Side-chain edits in an antibody Fv modelled against a PIN domain-containing protein

The chemical problem at this site is to bind a largely helical surface where charged and amide side chains are interspersed with hydrophobic ones. Burying a polar group costs it its water, so a binder must supply replacement partners while fitting the nonpolar surface between them. The target is a PIN domain-containing protein from Candidatus Methanosuratincola. All structures and binding outcomes here come from computation, and none has been measured.

Target sequence: MALSSDSRRLVILDTNILIYSASKPFNLESEMRQIGFTQIVVPSFVLDELQCIGRGADKRGRFARLAIRIAQGFIRLDAHVEGSDVDEKILRLAKEKRCAVATADSALRRRLISDGIRVLLLKDRRIIDATE

Starting Fv: VH: EVQLQQSGAELVKPGASVKLSCKASGYTFKYQIMYWVKQRPGQGPEWIGEIITLIDEAKFNEKFKSKATLTVDKSSSTAYIQLSSLTSEDSAVYYCSSRDPSESISWAMAYWGQGTTLTVSS VL: DVVMTQTPKFLLVSAGDRVTITCKASQSVNQRLAWYQQKPGQSPKLLIYYASNRYTGVPDRFTGSGYGTDFTFTISAVQAEDLAVYFCQQYYSTPYTFGGGTKLEIK

Folding the sequences together gives this model.
């Protein structure tokens, strides 16, 4: 699927990739920019989900709070998108913006690919194009 | 348009506490990070700390950790800094600042309040 | 803490001159460096972020460069309205730290 020139540098982050990146010692912004993504977007509904997870006293809650801190370095989009869950909202937003999605979730990856959306996967502290 | 409107100048006595405010408009306040910066005349600014509005979580320059308390009120879109046990060394202009959430500027401080002058005199 | 050493402390130049200000970090801050302008009686304004990127609305006579520890800020042709104090600031690690400033005057 060919994206517009503006959307080629735009990527939406899901909740899972932000939590995963918070648990690893690397700079997500630098990694994304090195592979050509200069407009890194965190939707408001992802921030809200992170806040909810972050109320927990466990490790995942602590990583969610760190993920909210990491997200402050990116574009924060106050997005109102219909959907039954965050994954559906991400899918609809990515189609609207004609942009890539970065995720650590294989189930979301498969849904995105089936809809022709470019997928970036954070795996082992690297960003890979997981569309294939 | 984003605006950060700070409270008026304060004249206080040593040993007192003061609470300075910063009211934000033009963006969705609850998703922001708010910075506080101290500047004495003829000197470069000093970063006091930051507070992440969504989770009410503050981080401080160690130098100010026992001096400053950072809070937010999401319902009024207002950030606060409280300064305790004031001395003449606390006399400065205090700025709030924040990022431009629509730009890829990383942690850079794009929006600044007009500053609040604090004078601590005996 | 990362110490930012800014030189020179003061410049007196003529309109149209090229101005160069340097900022040296005590340890690497990669490209996480910003430049601010503070005109008399005003709050700082962001000019440059990520060492070399101009912020929205900033004239192209303002440029920045550098990586790691050595950074340069340049005004290619100074205008009277550029009278200000200029600060570098690293945002690589907390506490974020500023340079001591360069006062620019136009004769």
């Amino acid at each position: 699927m060919a994206l517009s020139s503006d959307s080629r540098r735009l990527v939406i982050l899901d909740t899972n990739i932000l939590i995963y990146s918070a648990s690893k010692p690397f700079n997500l912004e630098s990694e994304m920019r090195q592979i050509g993504f200069t407009q890194i977007v965190v939707p408001s509904f992802v921030l809200d989900e992170l806040q909810c997870i972050g109320r927990g006293a466990d490790k995942r809650g602590r990583f969610a709070r760190l993920a909210i801190r990491i997200a402050q370095g990116f574009i924060r989009l106050d997005a109102h998108v219909e959907g039954s869950d965050v994954d559906e909202k991400i899918l609809r937003l990515a189609k609207e913006k004609r942009c890539a999605v970065a995720t650590a979730d294989s189930a979301l990856r498969r849904r995105l690919i089936s809809d022709g959306i470019r997928v970036l996967l954070l795996k082992d502290r690297r960003i890979i194009d997981a569309t294939e | 348009e984003v605006q950060l409107q700070q409270s008026g100048a304060e004249l206080v006595k040593p040993g007192a506490s003061v609470k300075l405010s910063c009211k934000a408009s033009g963006y969705t306040f609850k998703y922001q990070i708010m910075y506080w910066v101290k500047q004495r005349p003829g000197q470069g600014p000093e970063w006091i700390g930051e507070i992440i509005t969504l989770i009410d979580e503050a981080k401080f320059n160690e130098k100010f950790k026992s001096k400053a308390t950072l809070t937010v009120d999401k319902s009024s879109s207002t950030a606060y800094i409280q300064l305790s046990s004031l001395t003449s060394e606390d006399s400065a202009v205090y700025y709030c600042s924040s990022r431009d959430p629509s730009e890829s500027i990383s942690w850079a401080m794009a929006y600044w309040g007009q500053g609040t002058t604090l004078t601590v005199s005996s | 803490d990362v110490v930012m050493t800014q030189t020179p402390k003061f410049l007196l130049v003529s309109a149209g001159d090229r101005v160069t200000i340097t900022c040296k970090a005590s340890q690497s801050v990669n490209q996480r460096l910003a430049w601010y302008q503070q005109k008399p009686g005003q709050s700082p304004k962001l000019l440059i972020y990520y060492a070399s990127n101009r912020y929205t609305g900033v004239p192209d006579r303002f440029t920045g460069s550098g990586y790691g520890t050595d950074f340069t800020f340049t005004i290619s042709a100074v205008q009277a309205e550029d009278l200000a104090v200029y600060f570098c600031q690293q945002y690589y690690s907390t506490p974020y730290t500023f340079g001591g400033g360069t006062k620019l005057e136009i004769k």

Binder residues are marked HC (heavy chain) or LC (light chain); unmarked residues belong to the target. Numbering runs sequentially along each chain. Each mutant is compared with the baseline, the best design so far, which is initially the starting Fv.

Mutant 1. HC L54W and HC I55L alter neighbours in CDR-H2. HC Leu54 lies against Leu47, Gln51 and Ile68, with a backbone hydrogen bond to Gln51, and HC Ile55 contacts Arg65 and Ile68. Introducing these edits sharply decreases predicted affinity, and the baseline stands. No reliable binding arrangement emerges. The indole may be too large for leucine's space, although the second edit could contribute.

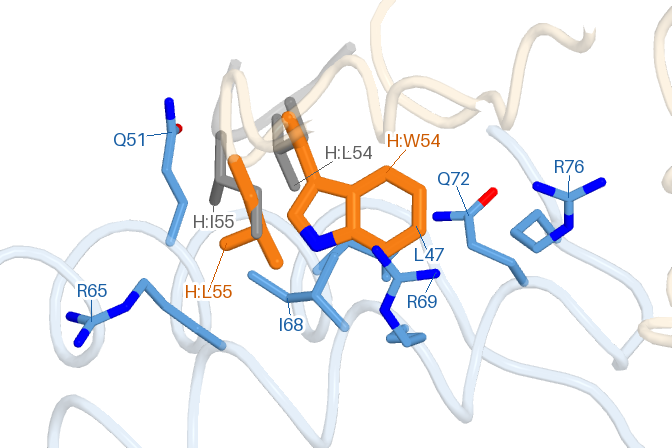
HC L54W and HC I55L overlaid on the baseline pose near Leu47, Gln51, Arg65 and Ile68, with old side chains gray, new ones orange and target residues blue. In every panel, a dashed line is a polar contact in that particular model; a bond that most other predictions lack is treated as absent in the text.

Mutant 2. HC I33L changes a CDR-H1 residue that contacts Gln72 and hydrogen-bonds to it through the backbone; HC S102F replaces a CDR-H3 serine that grazes Ile75. Together they produce a predicted gain in binding and form the new baseline. HC Leu33 keeps the packing without the bond, and HC Phe102 settles against Arg76. An aromatic face suits arginine's flat guanidinium group, which may help, but neither edit is tested alone.

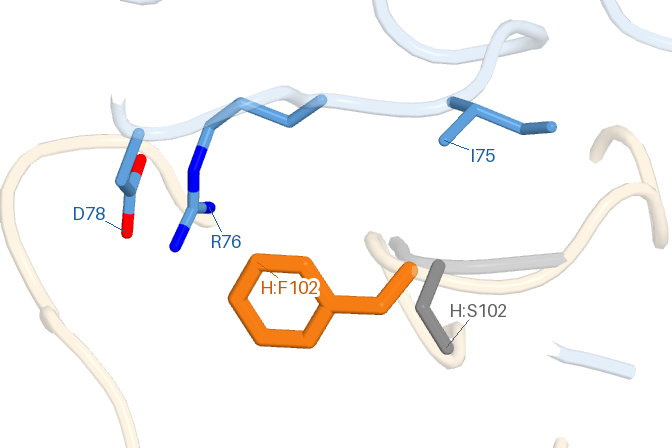
HC S102F beside Ile75, Arg76 and Asp78.

Mutant 3. HC L54F replaces the leucine amid Leu47, Gln51 and Ile68, and HC S106E a serine in marginal contact with Glu29, Gln72 and Gly73. For this pair, predicted binding worsens greatly, so neither is kept. The model cannot place the binder with confidence. A rigid ring may fit poorly at HC 54, or the new carboxylate may repel Glu29.

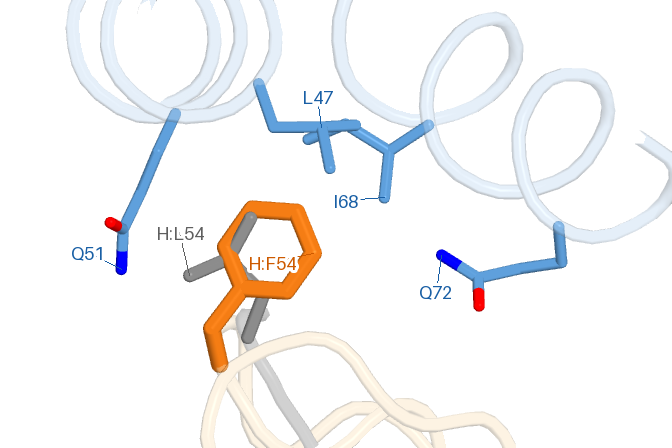
HC L54F among Leu47, Gln51, Ile68 and Gln72.

Mutant 4. HC Y31F is paired with HC L54M. HC Tyr31 rests on Ser44, Leu47, Asp48 and Arg76 and hydrogen-bonds to Asp48, while HC Leu54 occupies the adjoining patch. Once both edits are in the sequence, predicted affinity is lower, and they are dropped. HC Met54 reproduces leucine's contacts, and HC Phe31 packs as before but loses the Asp48 bond. Covering a carboxylate without offering it a hydroxyl is the likely cost.

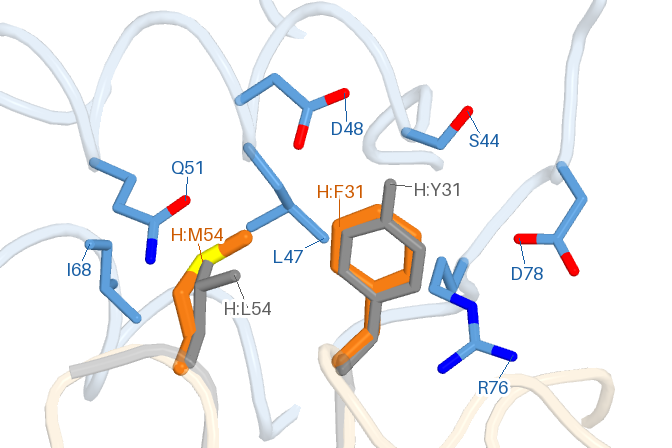
HC Y31F and HC L54M near Ser44, Leu47, Asp48, Gln51 and Ile68.

Mutant 5. HC E103R reverses a charge at the fringe of Ala2 and Ile75, and HC W107F shrinks a ring lying on Ile70 and Gly73. Introducing them increases predicted affinity, and this mutant becomes the baseline. HC Arg103 reaches Met1 and Ala2, HC Phe107 lies on Gln72 and Gly73, and HC Ser104 and LC Tyr49 bond to the Met1 backbone. The smaller ring may seat CDR-H3 better, or removing the glutamate may help.

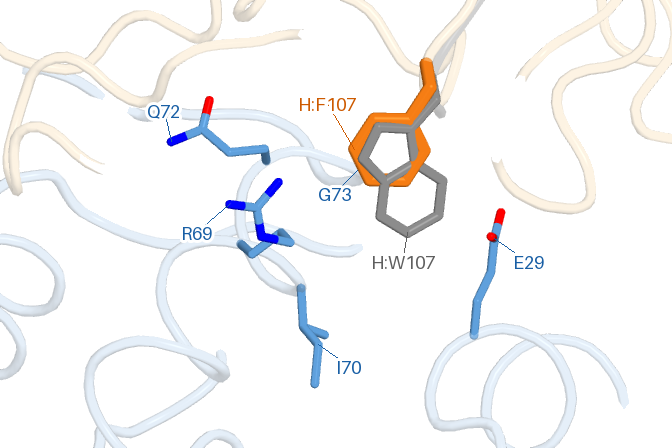
HC W107F near Ile70, Gln72 and Gly73.

Mutant 6. HC I105M changes a residue that brushes Met1, and HC F107G removes the ring covering Gln72 and Gly73. In the baseline, these edits produce no net change in predicted binding and are not retained. HC Met105 only skims Gly73, and HC Gly107 has no stable contact. The ring appears dispensable here, perhaps because HC Ile52 now meets Gln72 and HC Glu57 forms a salt bridge with Arg69.

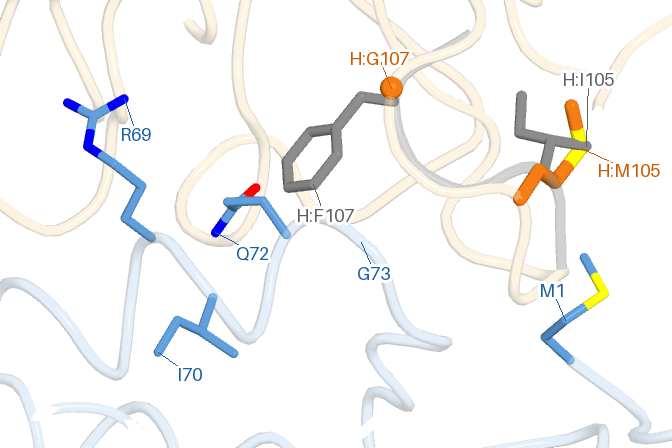
HC F107G and HC I105M near Met1, Gln72 and Gly73.

Mutant 7. HC P101R replaces a proline that presses against Arg76 and shares a backbone-to-backbone hydrogen bond with it. LC Y50N changes a CDR-L2 tyrosine at the edge of Glu29 and Arg33. Here predicted binding worsens markedly, and the baseline is kept. HC Arg101 scarcely reaches Arg76, LC Asn50 makes no lasting contact, and CDR-H1 loses interactions with Gln72 and Arg76. Proline may hold the loop in a bonding conformation that a flexible, like-charged residue cannot maintain.

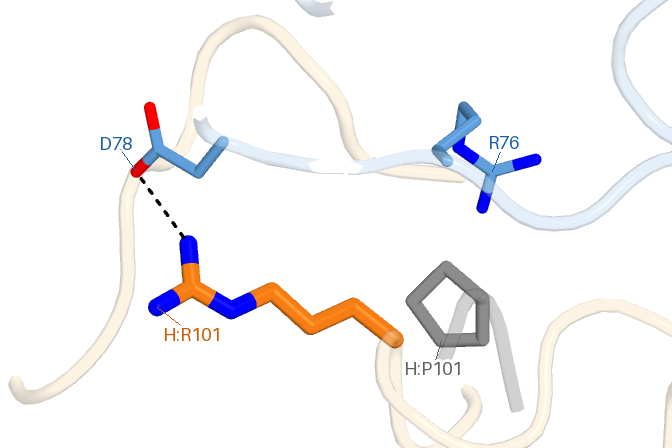
HC P101R beside Arg76 and Asp78.

Mutant 8. HC T28S trims a threonine loosely adjoining Arg76 and Asp78, while HC P101G removes the proline bonded to Arg76. With both in place, predicted affinity is much lower, and neither is carried forward. HC Ser28 gains a hydrogen bond to Asp78, but HC Gly101 loses proline's packing and backbone bond. Because glycine is uncharged, mutants 7 and 8 together suggest that proline's shape and rigidity matter beyond any charge repulsion.

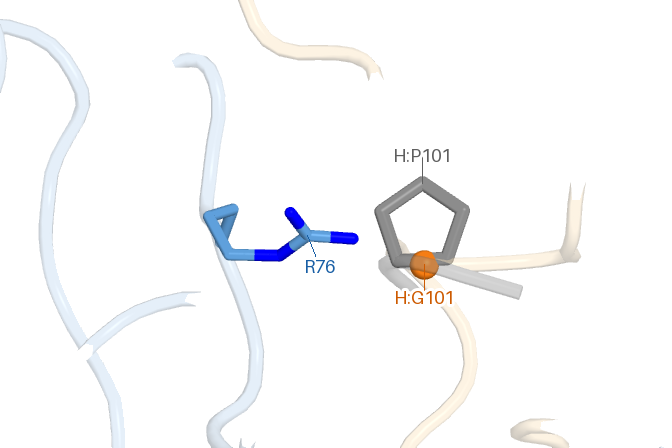
HC P101G beside Arg76.

Mutant 9. LC R32Y replaces the salt-bridge partner of Glu29, and LC Y49L a framework tyrosine bonded to the Met1 backbone. Introducing the pair leaves predicted affinity essentially unchanged, and the baseline stays. LC Tyr32 hydrogen-bonds to Glu29, LC Tyr50 moves against the same residue, and LC Leu49 loses touch with the target. A neutral donor apparently serves Glu29 adequately, and the Met1 bond seems to contribute little.

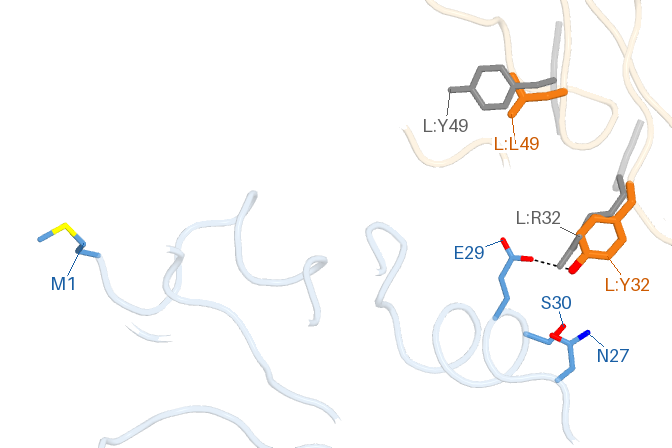
LC R32Y and LC Y49L near Met1, Asn27 and Glu29.

Mutant 10. HC R99L replaces an arginine that contacts Gln72 and bonds to the backbone of Gln72 and Phe74. HC S104G removes a serine that lies on Ile75 and bonds to Arg33 and, backbone to backbone, Met1. Introduced into the baseline, they produce a predicted gain in binding and are carried forward. HC Leu99 still covers Gln72, HC Gly104 makes only glancing contacts, and HC Ser106 gains a backbone-to-backbone bond with Gly73. Glycine may let the loop settle, and leucine avoids burying a charge; either could outweigh the lost bonds.

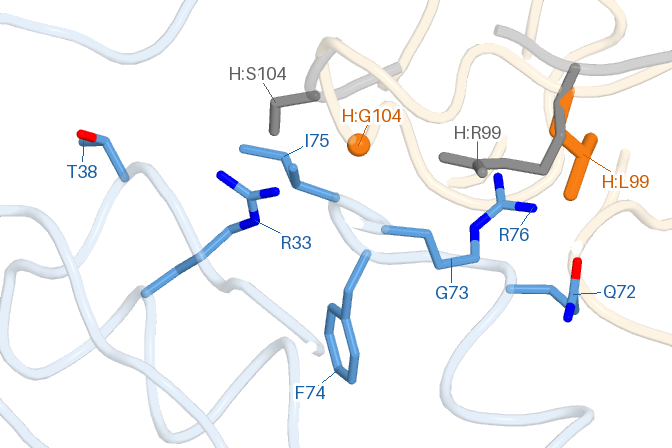
HC S104G and HC R99L near Arg33, Gln72, Gly73, Phe74 and Ile75.

Mutant 11. HC L54N puts an amide where leucine meets Leu47, Gln51 and Ile68, and LC Y96D replaces a CDR-L3 tyrosine hydrogen-bonded to Arg69. In this case predicted binding worsens severely, and both are discarded. No dependable pose is obtained. Asparagine is near leucine in size but polar, so it probably suits the hydrophobic patch poorly; the shorter aspartate may also fail to reach Arg69.

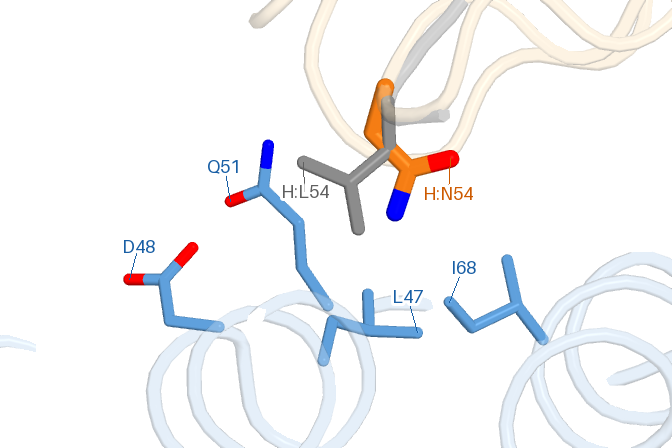
HC L54N overlaid on the baseline pose near Leu47, Gln51 and Ile68.

Mutant 12. HC I52Q changes the isoleucine resting on Arg69, and HC E57W a glutamate only lightly touching Arg65. Once these edits are present, predicted affinity is far lower, and the baseline remains. The Fv docks differently, with HC Gln52 on Ile75 and HC Trp57 against Leu10, Leu77 and Lys97. These contacts belong to another pose, and suggest that added polarity or bulk in CDR-H2 unsettles the original fit.

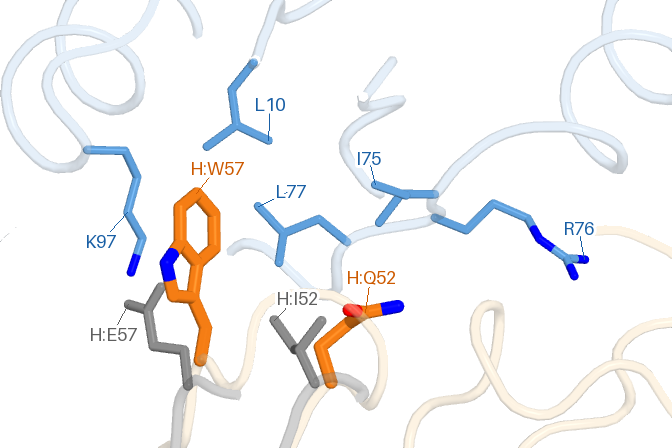
HC I52Q and HC E57W near Leu10, Ile75, Leu77 and Lys97, with the baseline binder superposed on the mutant's pose.

Mutant 13. HC Q32T shortens a side chain hydrogen-bonded to Arg76, and HC L99F enlarges the leucine on Gln72. Introducing them greatly decreases predicted affinity, so they are set aside. HC Thr32 no longer makes the Arg76 bond. HC Phe99 still contacts Gln72, but HC Leu33 loses the backbone bond it has to that residue in the baseline. Threonine is probably too short, and the ring may crowd its neighbours.

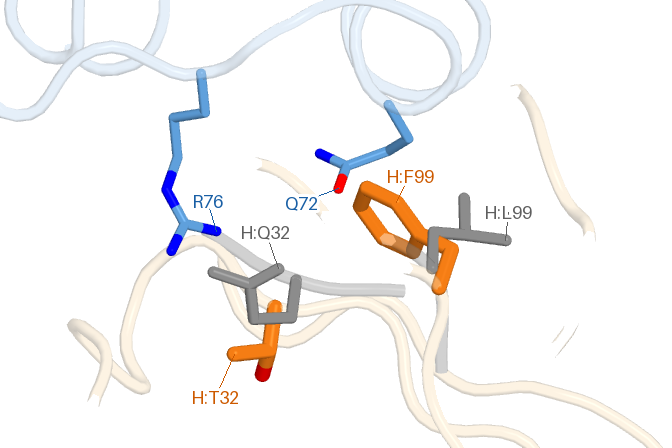
HC L99F and HC Q32T beside Gln72 and Arg76.

Mutant 14. HC L54M revisits the leucine on Leu47, Gln51 and Ile68, with HC R103Q at a position now only grazing Ile75. The pair produces no appreciable change in predicted binding, and the baseline is retained. HC Met54 preserves leucine's contacts, and HC Gln103 remains peripheral. A flexible nonpolar chain thus seems acceptable at HC 54, which points to HC Y31F as the liability in mutant 4.

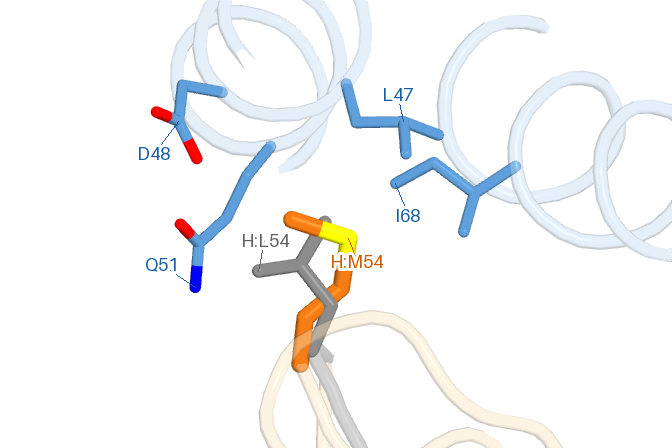
HC L54M among Leu47, Asp48, Gln51 and Ile68.

Mutant 15. HC Q32Y replaces the glutamine bonded to Arg76, and HC I52Y the isoleucine against Arg69. With these two, predicted binding worsens considerably, and neither is adopted. HC Tyr32 packs against Arg76 without the hydrogen bond, and HC Tyr52 spans Arg69 and Gln72. HC Glu57 gains salt bridges to Arg65 and Arg69, but the HC Glu50 bridge to Arg69 and the HC Ser106 bond to Gly73 disappear. The rings probably displace better-fitting polar interactions.

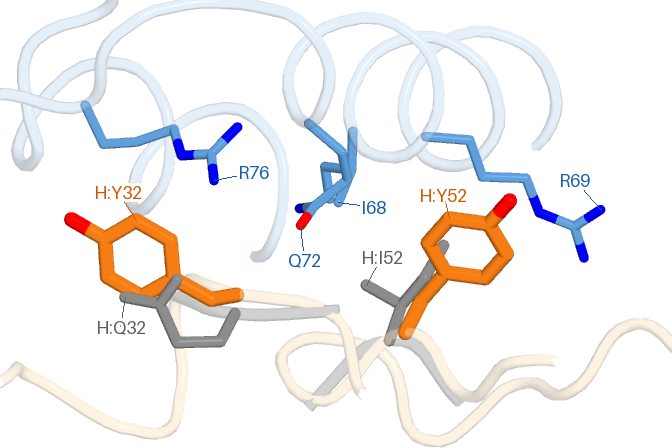
HC I52Y and HC Q32Y near Arg69, Gln72 and Arg76.

Mutant 16. HC R103S shortens the residue grazing Ile75, and HC G104K adds a side chain where glycine skirts Arg33, Gly73, Phe74 and Ile75. Once both are in the sequence, predicted affinity is lower, and the baseline holds its place. HC Ser103 stays marginal, whereas HC Lys104 brings positive charge near Arg33 and the HC Ser106 bond to Gly73 is lost. Repulsion and reduced loop freedom are plausible causes.

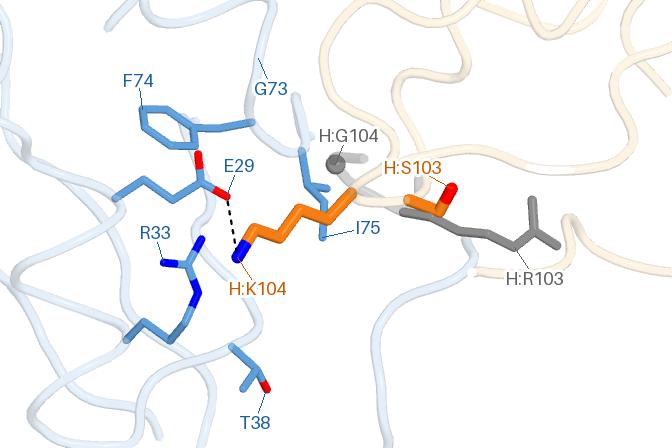
HC G104K and HC R103S near Arg33, Gly73, Phe74 and Ile75.

Mutant 17. HC L33R replaces the leucine that contacts and backbone-bonds to Gln72, and HC G104W the glycine bordering Arg33 and Ile75. Introducing these edits strongly decreases predicted affinity, and they are not kept. HC Arg33 still engages Gln72 but sits near the like-charged Arg76, while HC Trp104 reaches a different surface at Leu10 and Val41. Charge repulsion and an indole too large for glycine's space may both contribute.

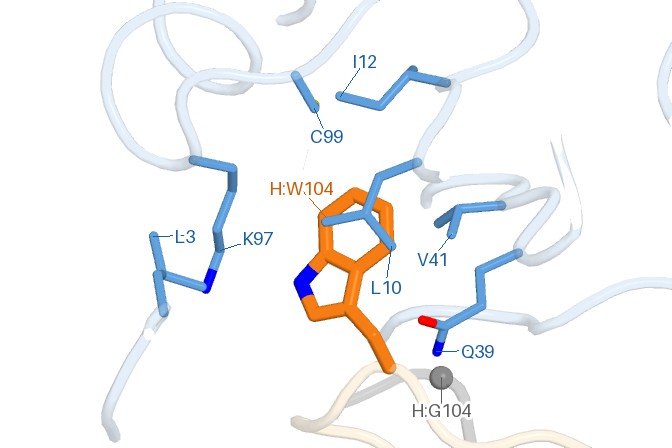
HC G104W near Leu10 and Val41, with the baseline binder superposed on the mutant's pose.

The best design overall is mutant 10, which carries HC I33L, R99L, S102F, E103R, S104G and W107F. Its interface is modelled with confidence, and it is predicted to bind far better than the starting Fv.

Final Fv: VH: EVQLQQSGAELVKPGASVKLSCKASGYTFKYQLMYWVKQRPGQGPEWIGEIITLIDEAKFNEKFKSKATLTVDKSSSTAYIQLSSLTSEDSAVYYCSSLDPFRGISFAMAYWGQGTTLTVSS VL: DVVMTQTPKFLLVSAGDRVTITCKASQSVNQRLAWYQQKPGQSPKLLIYYASNRYTGVPDRFTGSGYGTDFTFTISAVQAEDLAVYFCQQYYSTPYTFGGGTKLEIK

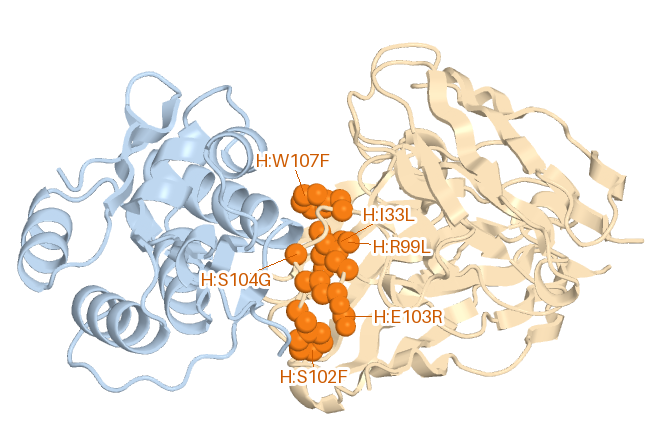
The final complex, with the target pale blue, the binder pale orange and side chains that differ from the start shown as orange spheres.

Because every mutant combines edits, preferences at individual positions remain inferences. Against Leu47, Gln51 and Ile68, the predictions favor a medium-sized, nonaromatic hydrophobe at HC 54, either leucine or methionine, with HC Tyr31 alongside offering its hydroxyl to Asp48. At Arg76 they favor the rigid HC Pro101 and the hydrogen-bonding reach of HC Gln32. Gln72 is best covered by leucines at HC 33 and HC 99, and Arg69 by the compact HC Ile52, with HC Glu50 and LC Tyr96 as polar partners. Glycine at HC 104 appears to help CDR-H3 meet the Gly73 backbone. HC 103, HC 107, LC 32 and LC 49 look more tolerant.

The predictions disfavor rings or a polar amide at HC 54, bulk at HC 52 or HC 104, and added positive charge beside Arg33 or Arg76. On this target they reward close fit and preserved backbone hydrogen bonds more than the extra contacts of larger side chains.